The starting design is a 65-residue helical minibinder that lays its second and third helices against prefoldin subunit 4 from Saprolegniaceae.

Target sequence: MLAPQQEVEVDVRKEDQDRINEFGRNNSRLADLRDELKALKDKLETLDDANTEIMMGGGDNVQLFIGESFVEVSEEYAQEYLEAQTEKANAQIEKLNAEESTLEARQEALKKVLYARFGTSINLEDK

Starting binder sequence: MEEFLRAYNQYEDAADKFYYIMQEFEGLGELVLESGDPELKKEYRELIAASEEFGRKYWEKKARQ

Folding the sequences together gives this model.
């Protein structure tokens, strides 16, 4: 549709290629990052459920799923383990949220530059 | 994937190829980010590989001129 508008003297540069490839790679990272965030949030839900079950238990040893097997541990050990796992998950989520924000800002910057040079058809510049 | 390569290869002008790639990266990228679909992620990585291959061939050819 907009091939005639692209006839206006667009000089492709190596920087343009580098930018579009970066844009693609960053989207791929964002997709993976968001999957990781979902997995961590699901893990937090599981940890919360496990902590609730320990609090409602009879006070004896409990079975924790560690690695690939269940390990019998004391209630106190289980509570400390769950708290440590929760803290690790929350710290990782915080890191991933920050990376997500950085990538989203970079993606908008890249898109704006690329469409200013090549985009003649899309309302992406309609802000 | 074969449909993308067919459409992509019909363009002879480098600027037209870049415009097509930009639209595909944005469009398919939006779908991937909204859905998280593993098959769409695979297609998206193939699109990235095609874009990198194009750039490699184009700039090698231009360097010889």
């Amino acid at each position: 549709m907009l091939a005639p508008q692209q006839e206006v003297e667009v000089d492709v540069r190596k920087e343009d290629q580098d930018r579009i490839n970066e844009f693609g790679r960053n989207n791929s990272r964002l997709a993976d990052l968001r999957d990781e965030l979902k997995a961590l949030k699901d893990k937090l839900e599981t940890l919360d459920d496990a902590n609730t079950e320990i609090m409602m238990g009879g006070g004896d040893n409990v079975q924790l799923f560690i690695g690939e097997s269940f390990v019998e541990v004391s209630e106190e050990y289980a509570q400390e383990y769950l708290e440590a796992q929760t803290e690790k998950a929350n710290a990782q989520i915080e890191k991933l949220n920050a990376e997500e924000s950085t990538l989203e800002a970079r993606q908008e910057a890249l898109k704006k530059v690329l469409y200013a040079r090549f985009g003649t058809s899309i309302n992406l510049e309609d802000k | 994937m074969e449909e993308f390569l067919r459409a992509y290869n019909q363009y002879e002008d480098a600027a037209d190829k870049f415009y097509y790639i930009m639209q595909e990266f944005e469009g398919l990228g939006e779908l991937v980010l909204e859905s998280g679909d593993p098959e769409l992620k695979k297609e998206y990585r193939e699109l990235i590989a095609a874009s990198e291959e194009f750039g490699r061939k184009y700039w090698e050819k231009k360097a010889r001129q």

On binder helix 2, Phe18, Met22 and Phe25 gather around target Ile20, in a hydrophobic patch that includes Phe23, Leu114, Tyr115 and Phe118. Helix 3 follows a more polar stretch, where binder Lys41 pairs with target Asp32 and Asp35, and binder Glu52 with target Arg25. All structures here, and all gains, losses and ties in binding, are computed rather than measured. Each design is made from the best so far, called the current lead.

## Design 1: Y44W+G55T

Carrying Y44W+G55T, the binder is predicted to attach less firmly than the starting design. On helix 3, Tyr44 rests against target Gly24 and hydrogen-bonds to Asn27, while binder Gly55 only grazes target Gln17. Tryptophan lacks the tyrosine hydroxyl and both mutations add bulk, so a lost bond or crowding could be responsible.

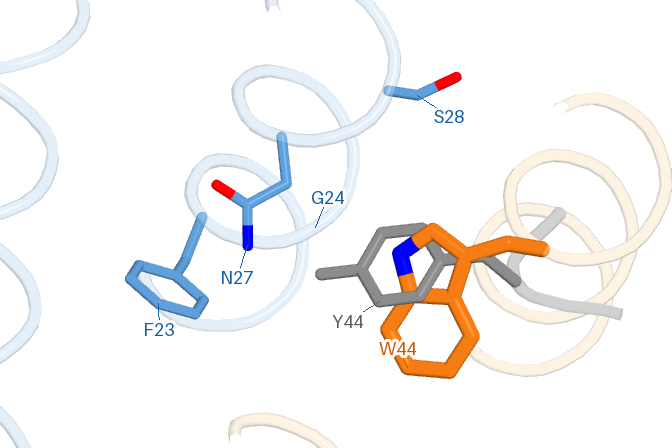
Y44W laid onto the earlier pose near target Phe23, Gly24, Asn27 and Ser28, with the old side chain gray, the new one orange and target residues blue. Here and below, any dashes link polar atoms that lie close in one sampled model; a bond that most other predictions lack is treated as absent in the text.

## Design 2: F25S+L33N

F25S+L33N is expected to lower affinity for the target. On helix 2, Phe25 covers target Ile20, Phe23 and Gly24, and Leu33 meets target Leu30, Ala31 and Arg34. The polar replacements probably bury less hydrophobic surface, though their separate costs are unknown. The starting design remains the current lead.

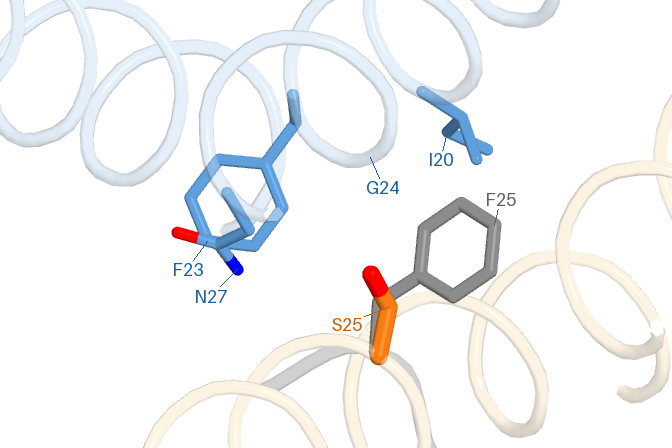
F25S beside target Ile20, Phe23, Gly24 and Asn27.

## Design 3: F18A+M22F

In silico, the affinity of F18A+M22F improves greatly over the current lead. Phe18 touches target Val12, Gln17, Ile20 and Phe118, whereas Ala18 reaches only Val12. One turn along helix 2, Phe22 keeps methionine's contacts with target Ile20, Leu114 and Tyr115, gives up Phe118, and adds Phe23 and Lys111. Binder Glu26 also gains target Phe23, and binder Tyr44 bonds to the backbone of target Gly24.

A rigid ring plausibly fills this hydrophobic site better than flexible methionine, but neither mutation is tested alone. Both are carried forward.

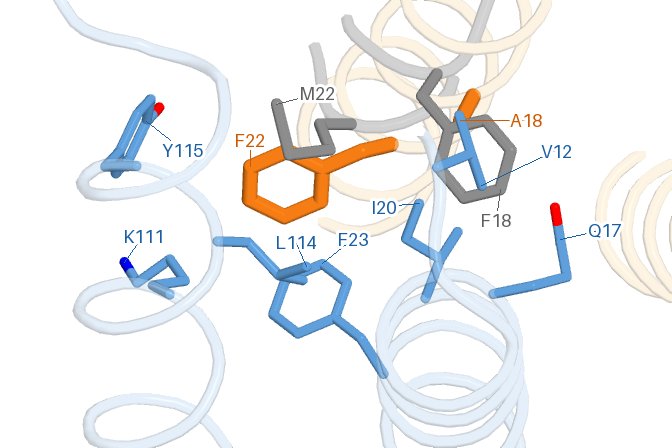
M22F and F18A among target Val12, Gln17, Ile20, Phe23, Lys111, Leu114 and Tyr115.

## Design 4: A18D+F22D+S51Q

If A18D+F22D+S51Q is made, predicted binding is far poorer. Ala18 and Phe22 face the target's hydrophobic patch, where carboxylates would probably pay heavily for shedding water. On helix 3, the longer glutamine may also upset Ser51's hydrogen bonds to target Gln17 and Asn21. The variant has no reliable modelled position to confirm either idea.

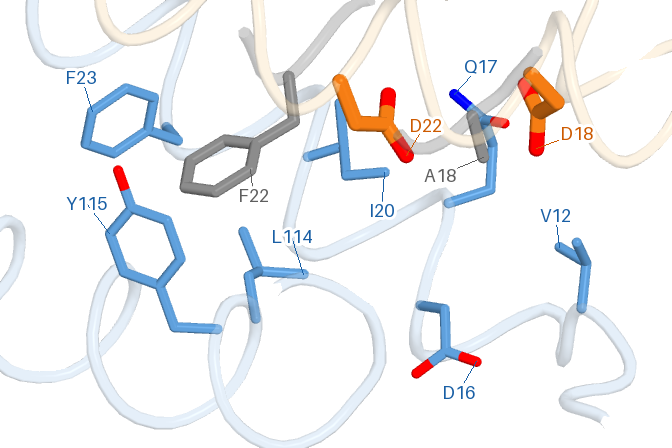
F22D and A18D laid onto the earlier pose, with target Val12, Ile20, Phe23, Leu114 and Tyr115.

## Design 5: K41Q+I48R+E52Y

For K41Q+I48R+E52Y, the computed strength of binding shrinks sharply. Helix 3 loses the charges that link Lys41 to target Asp32 and Asp35, and Glu52 to target Arg25. Binder Ile48 lies against target Gly24 and Arg25, so an arginine there may add repulsion just as the neighbouring acid disappears.

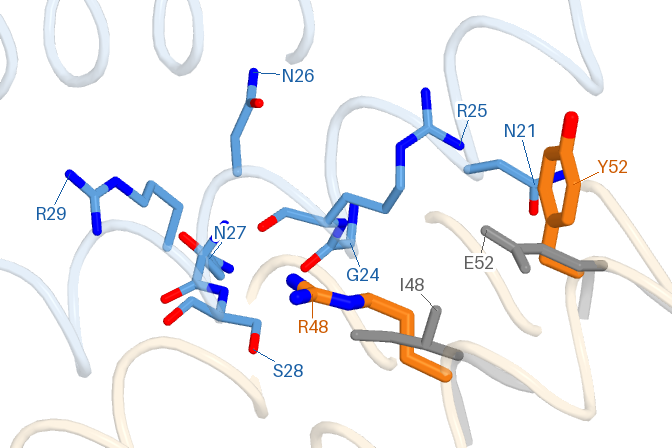
I48R and E52Y superimposed on the earlier pose, near target Asn21, Gly24, Arg25 and Ser28.

## Design 6: F22P+E52I

F22P+E52I, placed in the current lead, shifts predicted binding very unfavorably. Proline removes the ring lodged among target Ile20, Phe23 and Leu114 and, lacking a backbone amide hydrogen, may distort helix 2. Isoleucine cannot replace Glu52's salt bridge to target Arg25.

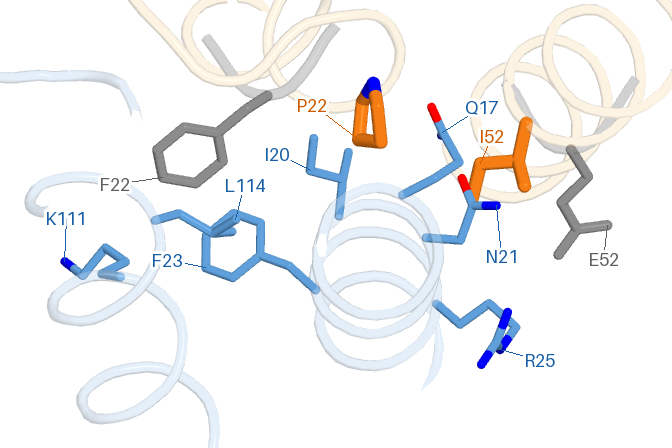
F22P and E52I laid onto the earlier pose, with target Ile20, Phe23, Arg25 and Leu114.

## Design 7: A15E+F22S

With A15E+F22S, the binder is expected to hold the target far less firmly. Serine is probably too small and polar to stand in for Phe22 in the hydrophobic patch. Ala15, earlier on helix 2, skims target Val10, Val12 and Phe118, nonpolar neighbours that offer glutamate no partner for its charge.

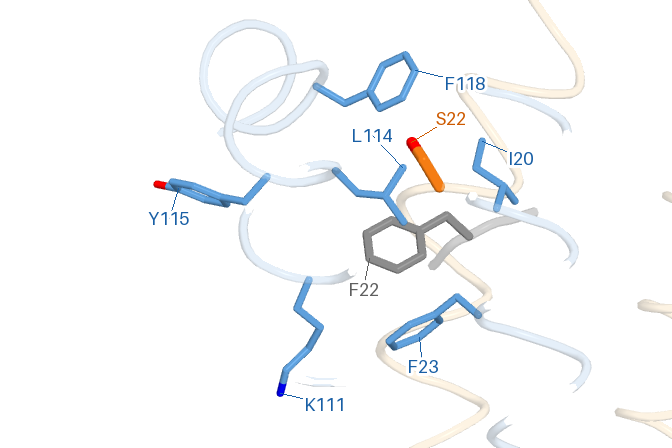
F22S amid target Ile20, Phe23, Lys111, Leu114, Tyr115 and Phe118.

## Design 8: I21K+E26K

I21K+E26K is expected to reduce affinity substantially. On helix 2, Ile21 leans on target Ile20, while Glu26 forms a salt bridge with target Lys111 and a hydrogen bond with Tyr115. One new lysine would sit beside a hydrophobic residue and the other would face a like charge, and either could explain the drop.

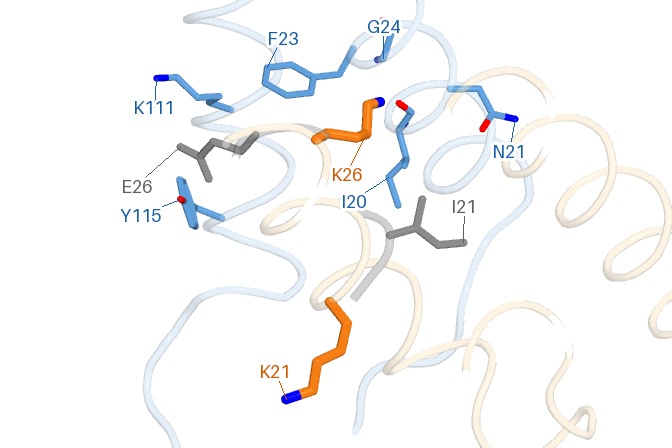
E26K and I21K superimposed on the earlier pose, near target Ile20, Phe23, Lys111 and Tyr115.

## Design 9: G29V+R45N

The computed affinity of G29V+R45N declines steeply relative to the current lead. Gly29 on helix 2 only brushes target Asn27, as Arg45 on helix 3 does target Ser28. Such light contacts do not explain the loss, although valine may need room that glycine does not.

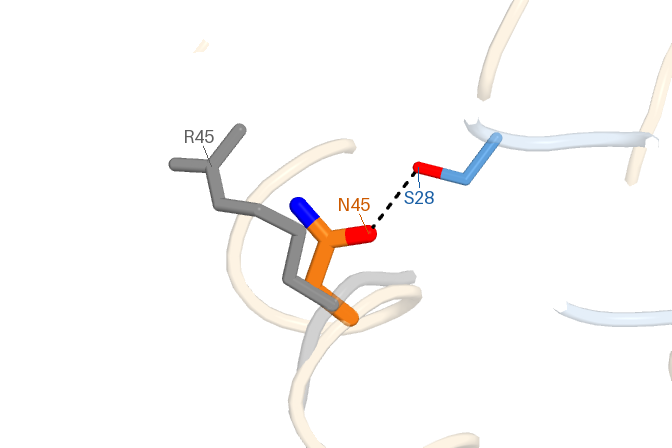
R45N next to target Ser28.

## Design 10: D13T

If D13T is made, binding is predicted to be comparable. Position 13 lies in a binder loop, where neither aspartate nor threonine keeps a lasting contact with the target. The mutation is not carried forward from this design.

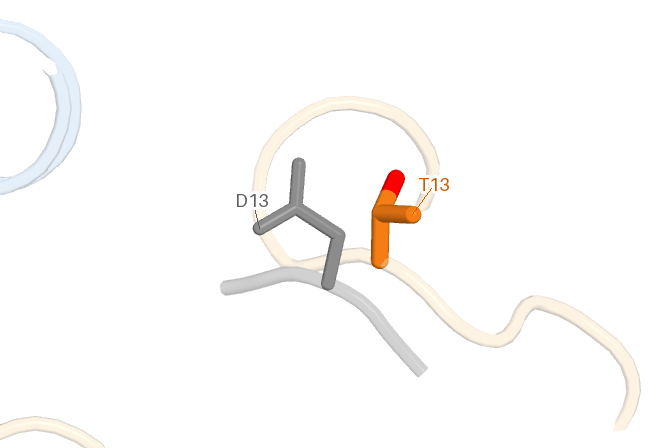
D13T, with no target residue near enough to draw.

## Design 11: A7I+Y19L

For A7I+Y19L, the modelled strength of binding grows. On helix 2, Leu19 keeps tyrosine's contact with target Phe118 and adds Ile122, suggesting that an aliphatic side chain suits this edge of the patch. Position 7, on helix 1, has no steady target contact before or after, though an indirect contribution is possible. Target Gln17 trades a hydrogen bond with binder Ser51 for one with Trp59. This design becomes the current lead.

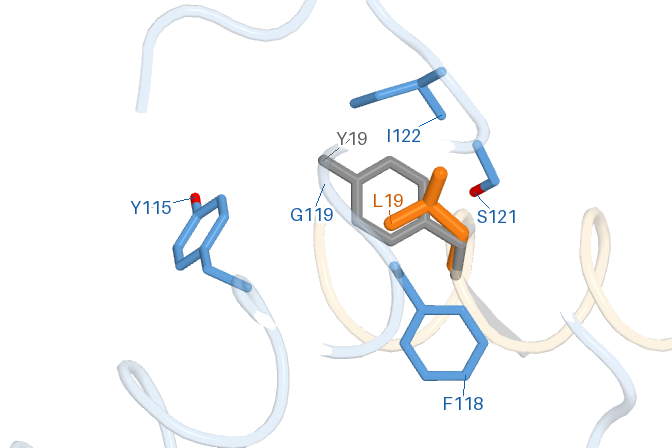
Y19L beside target Tyr115, Phe118, Ser121 and Ile122.

## Design 12: I21V+E52N

Placing I21V+E52N in the current lead makes predicted binding much weaker. Valine shortens the side chain that meets target Ile20. Binder Glu52 lies against target Asn21 and pairs with Arg25, and neutral asparagine cannot keep that salt bridge. Even modest changes in size may therefore remove useful chemistry.

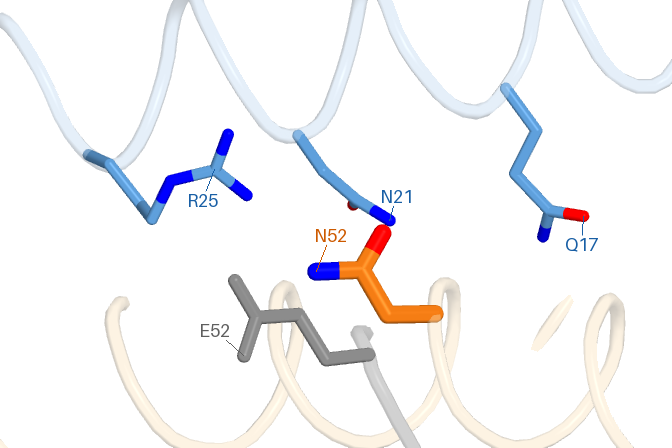
E52N laid onto the earlier pose, with target Gln17, Asn21 and Arg25.

## Design 13: V32F

Carrying V32F, the binder is predicted to attach much less firmly. Val32 on helix 2 hardly reaches target Ala31, whereas Phe32 settles against it, and binder Leu33 gains target Asn27. However, binder Lys41 loses its own contact with Ala31, and Trp59 loses its bond to target Gln17. The bulky ring may make its contact at the expense of the wider fit.

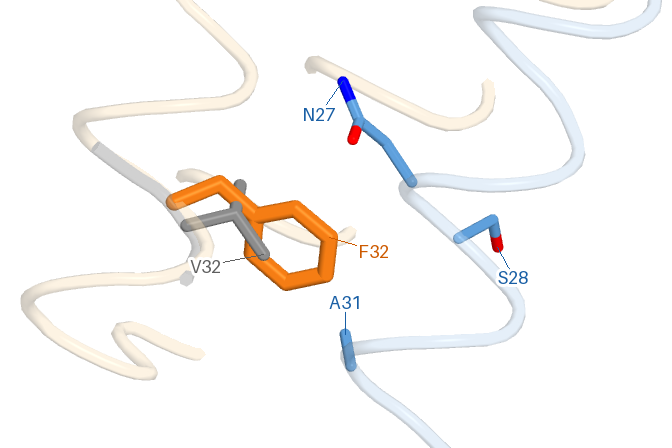
V32F near target Asn27, Ser28 and Ala31.

## Design 14: A14Y

A14Y is expected to raise affinity for the target. At the start of helix 2, Ala14 scarcely meets target Val12, while Tyr14 rests on it and hydrogen-bonds to target Gln17. A ring tipped with a hydroxyl seems well matched to this mixed surface. The gain comes even though binder Ile21 loses target Ile20 and binder Trp59 loses its bond to Gln17. Tyr14 joins the current lead.

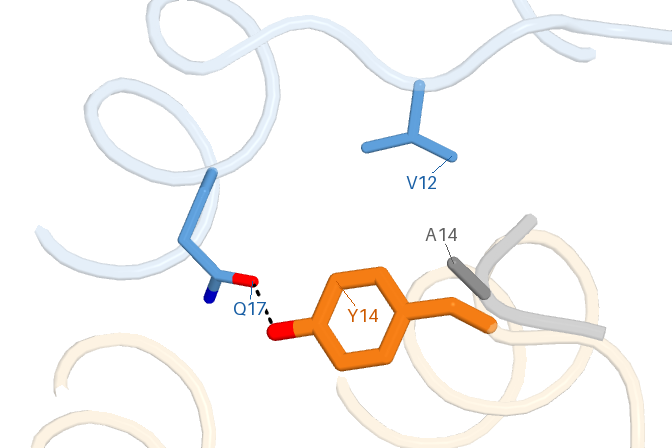
A14Y beside target Val12 and Gln17.

## Design 15: D13T+A18L+K41Y

In silico, affinity improves over the current lead with D13T+A18L+K41Y. Where Ala18 touches only target Val12, Leu18 also reaches Gln17, Ile20 and Phe118. Tyr41 gives up lysine's salt bridges to target Asp32 and Asp35, but lies against Ser28 and Ala31 and hydrogen-bonds to Asp32 and to the side chain and backbone of Ser28. Binder Arg45 and Trp59 gain bonds to target Ser28 and Gln17 respectively, while binder Tyr14 leaves target Val12.

Thr13 still has no steady contact and is neutral in design 10, so the benefit probably comes from position 18, position 41 or both. All three mutations are kept.

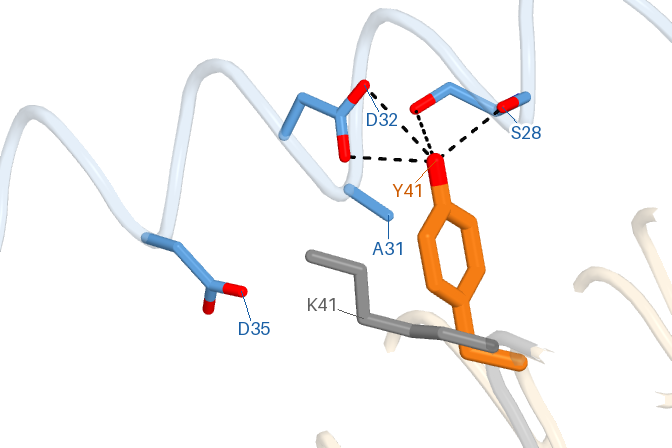
K41Y with target Ser28, Ala31, Asp32 and Asp35.

## Design 16: L18G+Y41S

If L18G+Y41S is made, binding is expected to be far poorer. Glycine has no side chain to cover target Ile20 and Phe118, and it may loosen helix 2. Ser41 retains a hydroxyl but is probably too short to span target Ser28 and Asp32 as tyrosine does.

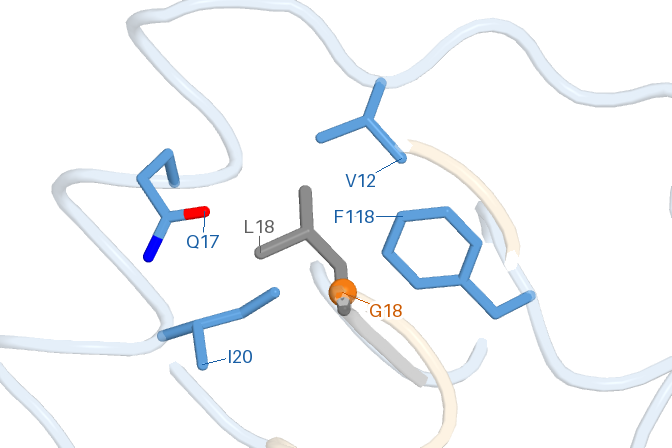
L18G facing target Val12, Gln17, Ile20 and Phe118.

## Design 17: L18I+Q23L

For L18I+Q23L, the predicted strength of binding stays about the same. Ile18 holds target Ile20 and Phe118 but lets go of Val12 and Gln17. Further along helix 2, Leu23 meets target Leu124, replacing glutamine's faint touch on target Gln6. These changes may offset each other, or both may matter little. The current lead is unchanged.

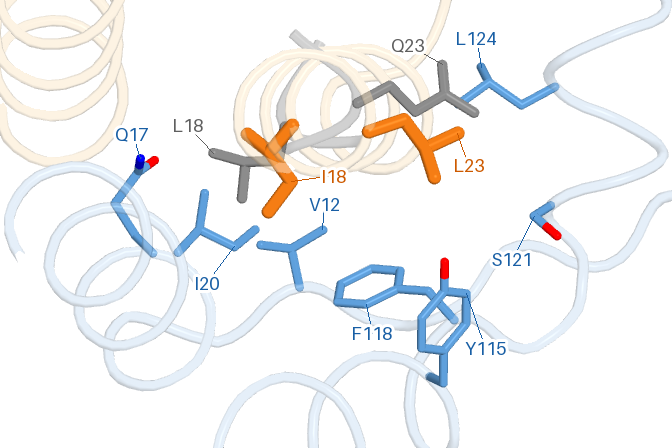
L18I and Q23L with target Val12, Gln17, Ile20, Phe118 and Leu124.

## Design 18: L19F+F22W+Q23L

L19F+F22W+Q23L, placed in the current lead, shifts computed binding strongly for the worse. Leu19 now sits against target Gln6, Val8 and Phe118, and Phe22 is surrounded by target Ile20, Phe23, Lys111, Leu114 and Tyr115. Since Q23L is tolerated in design 17, overfilling by one or both larger side chains is the likelier cause, though the variant cannot be placed with confidence.

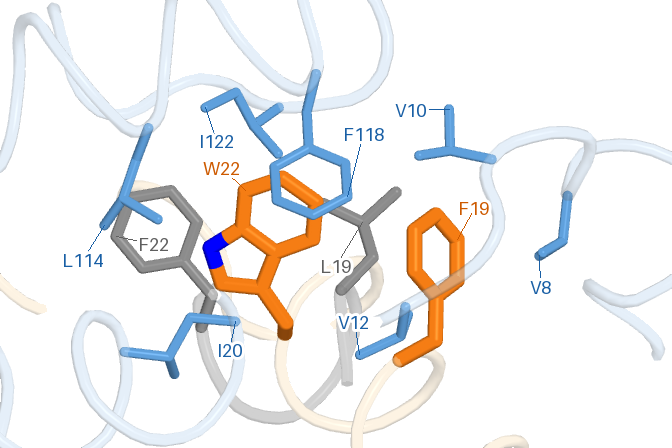
F22W and L19F among target Val8, Ile20, Leu114, Phe118 and Ile122.

## Design 19: L18A+R45K+G55L

With L18A+R45K+G55L, the binder is predicted to grip far less firmly. Alanine shortens the reach of position 18 into the hydrophobic patch, and lysine may not reproduce Arg45's bond to target Ser28. Earlier leads accommodate Ala18, so crowding by Leu55 near target Gln17 may also contribute.

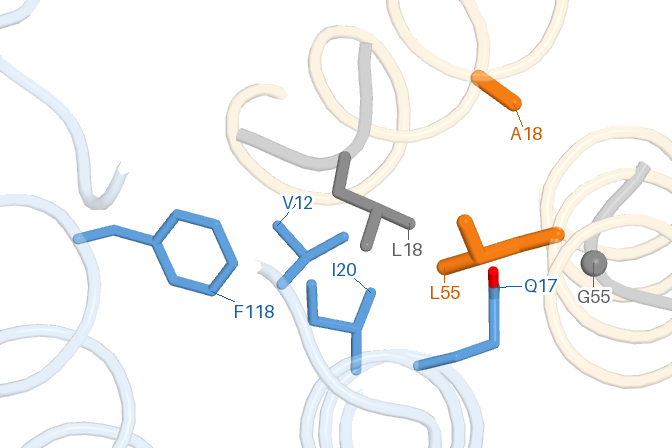
L18A and G55L laid onto the earlier pose, with target Val12, Gln17, Ile20 and Phe118.

## What the target asks of a binder

The best design overall is design 15, which carries A7I+D13T+A14Y+F18L+Y19L+M22F+K41Y relative to the start. It is predicted to bind far better than the starting design, through a confidently modelled interface in which binder Ile7 also reaches target Leu2.

Final binder sequence: MEEFLRIYNQYETYADKLLYIFQEFEGLGELVLESGDPELYKEYRELIAASEEFGRKYWEKKARQ

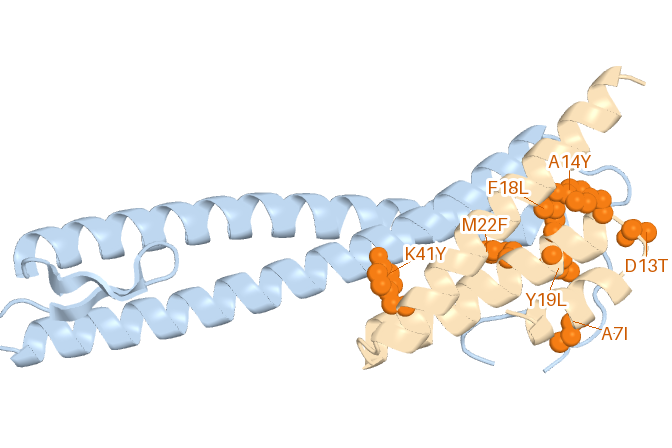
The whole final complex, with the target pale blue, the binder pale orange and side chains that differ from the start as orange spheres.

On binder helix 2, the predictions favor a hydrophobic face fitted to the patch around target Ile20: phenylalanine at 22 and 25, leucine or perhaps isoleucine at 18, and leucine at 19, with Leu33 further along against target Leu30. Polar anchors accompany this face, with Tyr14 bonding to target Gln17 and Glu26 to target Tyr115.

On helix 3, they favor tyrosines at 41 and 44 and arginine at 45 for hydrogen bonds around target Asn27, Ser28 and Asp32. Binder Ile48 and an acidic Glu52 meet target Arg25, while Ser51 and Trp59 bond to target Asn21 and Gln17 respectively.

The evidence on what to avoid comes mostly from combined mutations. It argues against charge or small polar residues on the hydrophobic face, proline or tryptophan at 22, lysine at 26, loss of the acid at 52, and added bulk at binder Gly29, Val32 or Gly55.